The starting design is a 77-residue helical minibinder against a bacterial polymerase beta nucleotidyltransferase domain-containing protein. Nothing here is measured: structures and outcomes alike are computed predictions.

Target sequence: MSFGLSDDVIEKMQQVFSQFPNIKEVVVFGSRAKGNYKEGSDIDLALKGTALNLQTLQNLELKLEELYLPYKIDMVIYKNIANDALKEHIDRVGMVLQK

Starting design: MKKLAEKLLEILKKREGGVTKEQIYEALKENGLDFDEKNFDLFFKKNSKEFQGGDEKKLLLFLRTLLKEYEYDKEAQ

Computed backbone of the complex, before any changes:
């Protein structure tokens, strides 16, 4: 039980991420990592790994949509983050969903 | 943010001659998003290599990532 999400939701997402060996770590950030989320809050995820690109995000989105979860999932590629405040937030507050 | 990214995508698709950095920045301003120009330039530099102006799905993902960074850009102001 983490991030205001059921274990079933977390396990389903983890199974999708496990299908992508280039993804080395998935980090929850935003309100669900800070603990100030609301019932309908997005799931904000930062992806760390090798050779991650927009094609990776596109493939992930298709797989995650098949789960029919009642959440909007926003993903960013950590190495491509330009905004220092976002990077600092993830580094300081982020919580690992998957290694 | 998903609806806003789709709105921006539709605006950008109406332009002839492909999608440029300047067109994206103007679309942000036209929709009331006062993205810091220096942060936008850095974001575009880091993220534009992977999108080519004809791939609608990749452009949408580029825009969604841009809007996520925008949420944190306001904290820097």
């Amino acid at each position: 039980m983490s991030f205001g999400l059921s274990d079933d939701v977390i396990e389903k997402m983890q199974q999708v991420f496990s299908q992508f060996p280039n993804i080395k770590e998935v980090v929850v950030f935003g309100s669900r990592a800070k603990g100030n989320y609301k019932e309908g809050s997005d799931i904000d995820l930062a992806l760390k790994g090798t050779a991650l690109n927009l094609q990776t995000l596109q493939n992930l989105e298709l797989k995650l949509e098949e789960l029919y979860l009642p959440y909007k999932i926003d993903m960013v590629i950590y190495k491509n983050i330009a905004n220092d405040a976002l990077k600092e937030h993830i580094d300081r507050v982020g919580m690992v969903l998957q290694k | 943010m998903k609806k806003l990214a789709e709105k921006l995508l539709e605006i950008l698709k109406k332009r002839e001659g492909g999608v440029t950095k300047e067109q994206i920045y103007e679309a942000l301003k036209e929709n009331g998003l006062d993205f810091d120009e220096k942060n936008f330039d850095l974001f575009f530099k880091k993220n534009s290599k992977e999108f080519q102006g004809g791939d609608e799905k990749k452009l949408l993902l580029f825009l969604r990532t841009l809007l996520k960074e925008y949420e944190y850009d306001k904290e820097a102001q």

The binder's helix 3 lies against target loop residues N80 to A82 and reaches L54. Helix 4 runs from the target helix bearing L54 to E61, across strand residues D44, D74 and V76, to F29, L86 and H89. Each candidate is made from the running best and compared with it, and only improvements carry forward.

## Candidate 1: E50L, E69G

Binder E50 hydrogen-bonds to the target backbone at L54, and E69 does so at A82 and N83. The candidate ranks worse. L50 only grazes target N80, G69 keeps just a backbone bond to N83, and the binder shifts, probably because both glutamate anchors are gone.

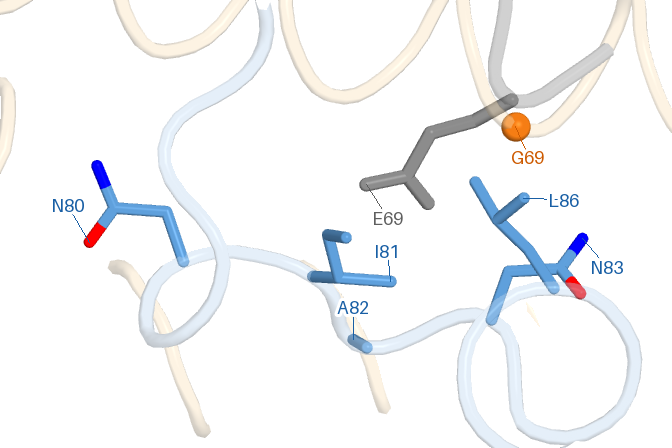
E69G beside target N80 to N83 and L86, with the old side chain gray, the new orange and target residues blue. Only one of the repeated predictions is pictured each time, with dashes for its possible hydrogen bonds; only those that persist from model to model count as bonds in the text.

## Candidate 2: L61E, E69K

Binder L61 rests against target L57, Q58 and E61, while E69 holds the I81 to N83 loop. The predicted loss is large. No reliable placement emerges, but an acid facing target E61 and a lysine facing backbone amides are both plausible mismatches.

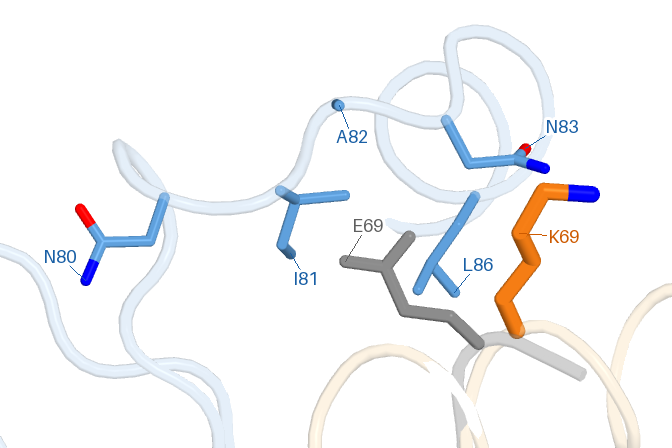
E69K with target N80 to N83 and L86.

## Candidate 3: K2R, K58I

Binder K2, in helix 1, has no lasting contact; K58 touches target L54 and hydrogen-bonds to Q55. This candidate ranks better and becomes the running best. R2 reaches target K72, bonds to the I73 backbone in place of binder R64, and pairs with target D74. I58 still meets target L54 and Q55, and binder F62 joins it at L54. Arginine's reach, the added nonpolar cover, or both may help.

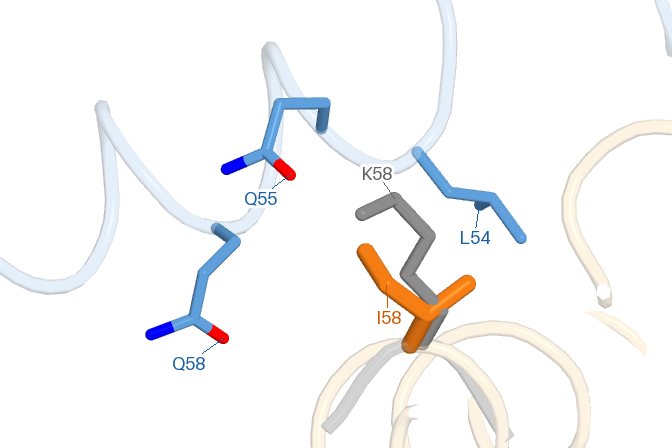
K58I with target L54, Q55 and Q58.

## Candidate 4: K68R, E69Q

Binder K68 touches target F29 and V76 and forms salt bridges with D44 and D74; E69 bonds to the target loop's backbone. The result is a far poorer predicted binder. R68 loses target F29 and D74, while Q69 keeps the backbone bonds but leaves L86. Lysine may fit between the acids better than a broad guanidinium group, though neither substitution is tested alone.

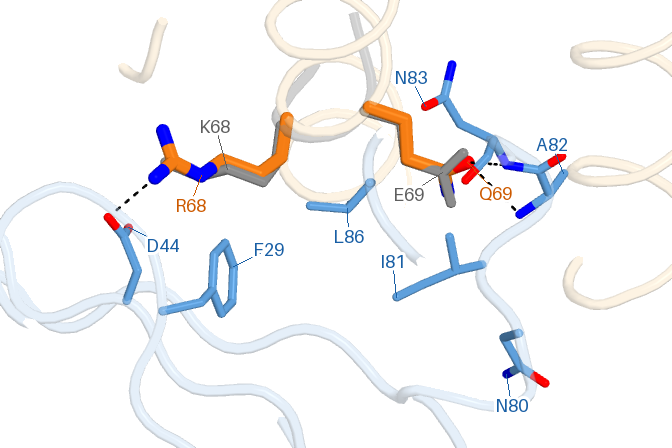
K68R and E69Q with target F29, D44, N80 to N83 and L86.

## Candidate 5: L61I, E69M

Binder L61 now touches target L57 and Q58, and E69 spans I81 to N83 and L86. The pair brings a predicted gain and is kept. I61 adds target E61, while M69 lies along the loop, bonding to N83 through its own backbone. Binder N39 and F43 also reach this loop, so closer packing may outweigh the lost glutamate bonds.

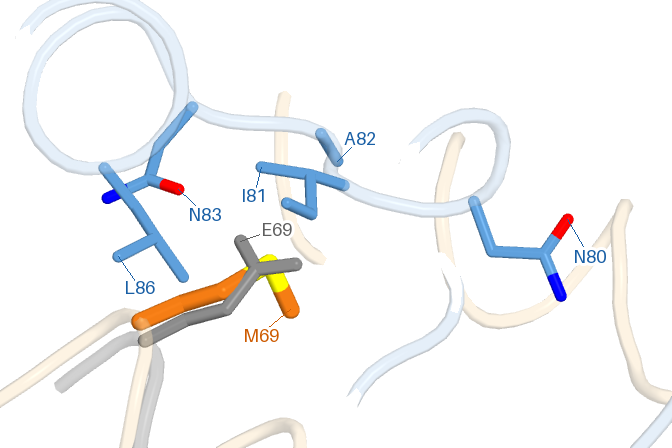
E69M with target N80 to N83 and L86.

## Candidate 6: N39W, A76Y

Binder N39 contacts target A82 and N83, and A76 grazes A85. The candidate ranks far worse. W39 keeps the same partners and Y76 meets target A85, but binder D73 loses its packing against N83. The rings may crowd the loop.

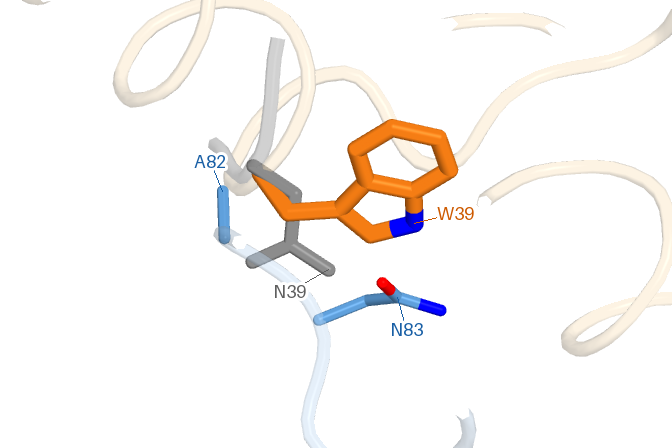
N39W with target A82 and N83.

## Candidate 7: L42A, D73E

Binder L42 covers target A82, and D73 hydrogen-bonds to target N83. A predicted loss follows. Both new residues make only glancing contact, suggesting that alanine is too short, glutamate too long, or both.

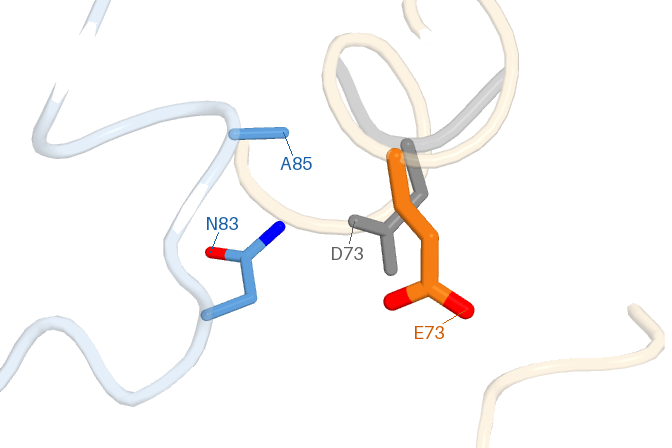
D73E with target N83 and A85.

## Candidate 8: I61M, K68Y

Binder I61 sits on target L57, Q58 and E61, and K68 bridges D44 and D74. This is a much poorer predicted binder. M61 trades target E61 for L54. Y68 fits against the strands and hydrogen-bonds to target D44, which probably cannot replace the salt bridges.

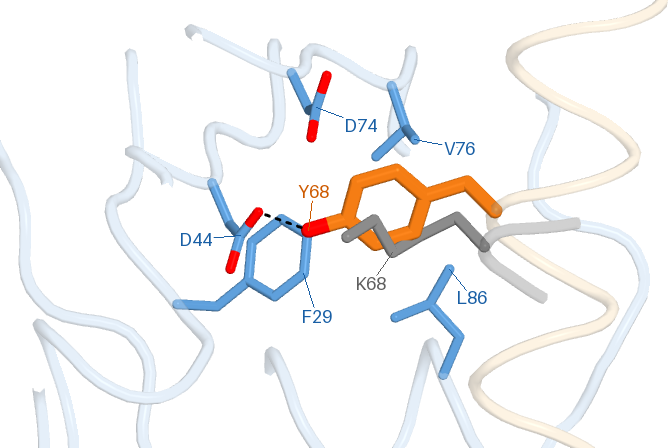
K68Y with target F29, D44, D74, V76 and L86.

## Candidate 9: K57A, A76L

Binder K57 leans on target Q58, while A76 skims A85. Together the substitutions give a large predicted loss. A57 hardly reaches target Q58, and L76 finds no stable partner. These modest contact changes do not explain the size of the drop.

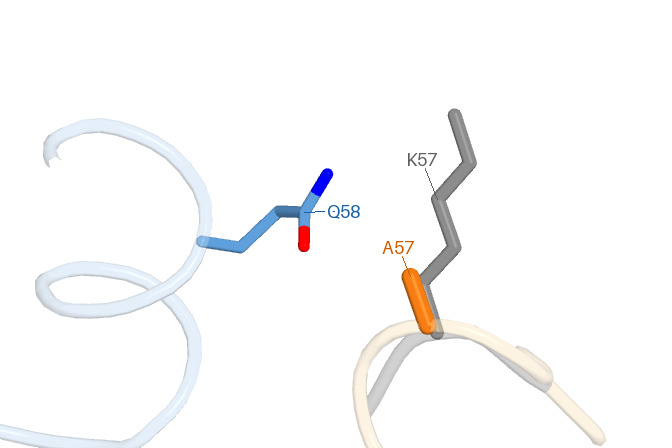
K57A with target Q58.

## Candidate 10: T65L, D73S

Binder T65 touches target V76, and D73 bonds to N83. The candidate ranks worse. L65 adds target L57, but S73 scarcely reaches N83. The lost hydrogen bond may outweigh the extra nonpolar contact.

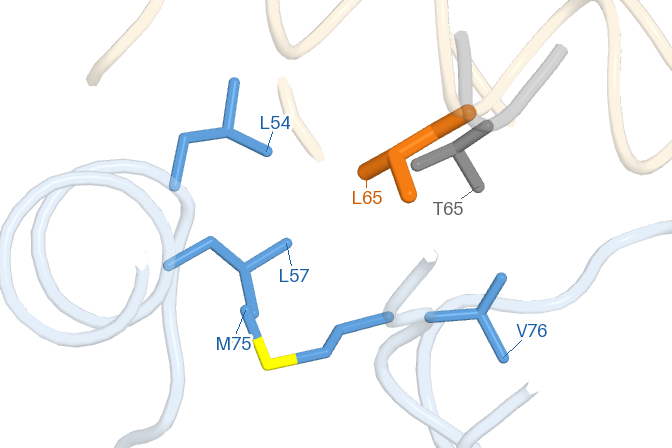
T65L with target L54, L57, M75 and V76.

## Candidate 11: L42I, F43Y, F51V

In binder helix 3, L42 meets target A82, F43 meets N80, and F51 has no consistent partner. The result is a better predicted binder, and all three substitutions carry forward. I42 and Y43 keep those partners, and V51 brushes target L54. The nearly unchanged contacts leave the gain unexplained.

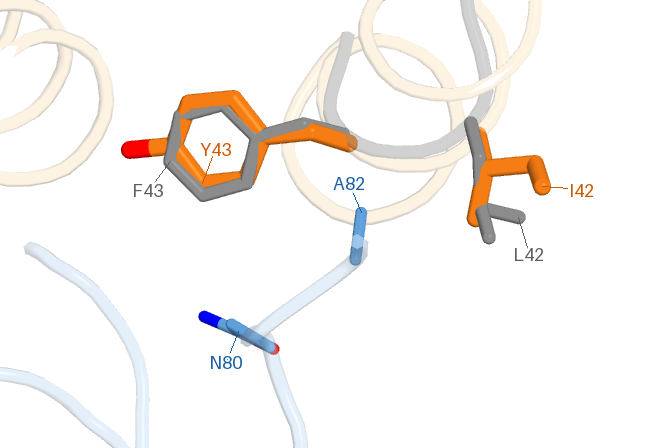
F43Y and L42I with target N80 and A82.

## Candidate 12: Y43F, R64E

Binder Y43 rests on target N80, and R64 forms a salt bridge with target E61. This pair ranks far worse. F43 still touches N80, but E64 faces a like charge, and binder R2 loses its hold on target K72 to D74. Repulsion is a likely contributor.

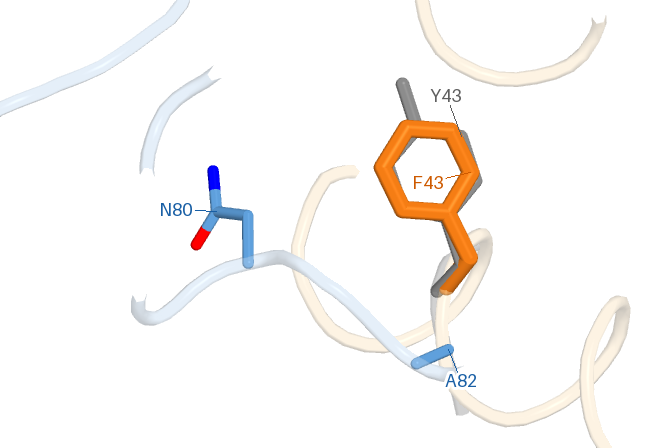
Y43F with target N80 and A82.

## Candidate 13: Y43F, N47L

Binder Y43 touches target N80, while N47 hydrogen-bonds to it and contacts L54. The outcome is a large predicted loss. With no dependable pose, removal of the asparagine's hydrogen bond is only a possible cause.

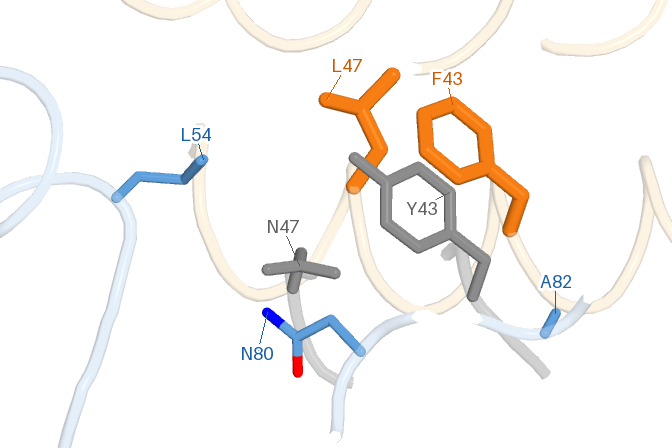
Y43F and N47L with target L54, N80 and A82.

## Candidate 14: Y43F, M69E

Binder Y43 and M69 line the target loop from N80 to N83. Restoring their starting residues ranks far worse. E69 regains its bonds to the target backbone, but F43 loosens from N80, and binder N39 and D73 lose packing against target N83. As in candidate 5, methionine seems to let other residues settle on the loop, though the missing tyrosine hydroxyl may also matter.

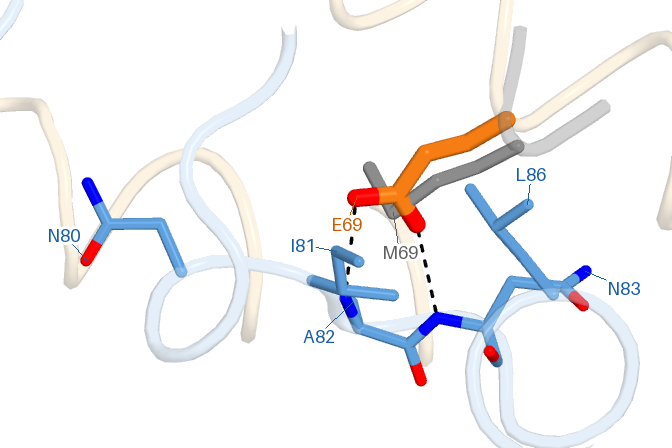
M69E with target N80 to N83 and L86.

## Candidate 15: N39F, D73L

Binder N39 touches target A82 and N83, and D73 hydrogen-bonds to the latter. The candidate is a far poorer predicted binder. Both replacements keep their partners, but the bond disappears and binder Y43 leaves target N80. N83 may prefer small polar neighbours at these positions.

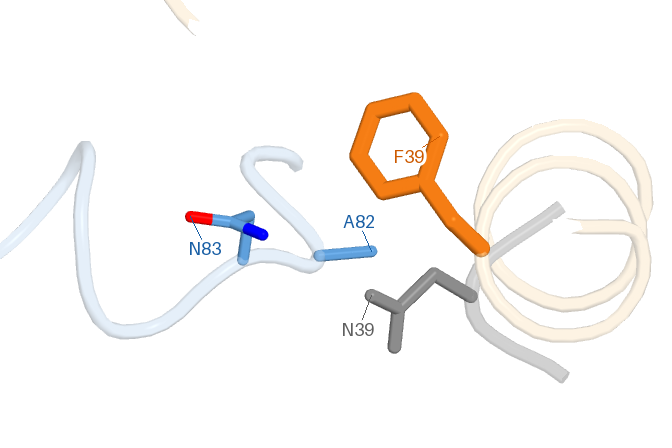
N39F with target A82 and N83.

## Candidate 16: R2Y, D73Y

Binder R2 engages target K72, I73 and D74, and binder D73 bonds to N83. The change is a predicted loss. Both tyrosines merely brush the target, so the missing salt bridge and hydrogen bonds are the likely cost.

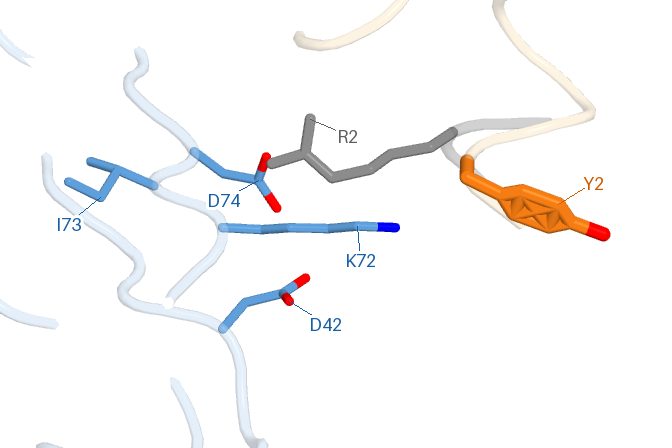
R2Y with target D42, K72, I73 and D74.

## What the predictions favor

Candidate 11 is the overall best, carrying K2R, L42I, F43Y, F51V, K58I, L61I and E69M. It ranks far better than the start, with a confidently predicted interface.

Final design: MRKLAEKLLEILKKREGGVTKEQIYEALKENGLDFDEKNFDIYFKKNSKEVQGGDEKILLIFLRTLLKMYEYDKEAQ

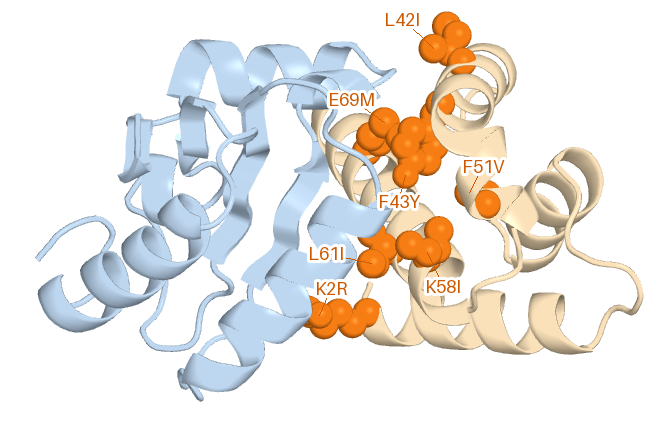
The final complex, with the target pale blue, the binder pale orange and side chains that differ from the start as orange spheres.

The predictions favor positive binder residues opposite the target's acids: R2 at D74, R64 at E61, and K68 between D44 and D74. They favor nonpolar binder I58, I61 and F62 over target L54 and L57, and Y72 against target F29, L86 and H89. Along the target's N80 to N83 loop, the best design combines packing from I42, Y43 and M69 with small polar N39, N47 and D73, while binder E50 holds the target backbone at L54 and Q55.

Because substitutions always come in groups, each preference is an inference. The poorer candidates suggest avoiding acids at binder positions 61 and 64, bulky residues at 39 and 76, alanine at 42 and 57, and replacement of K68 or D73.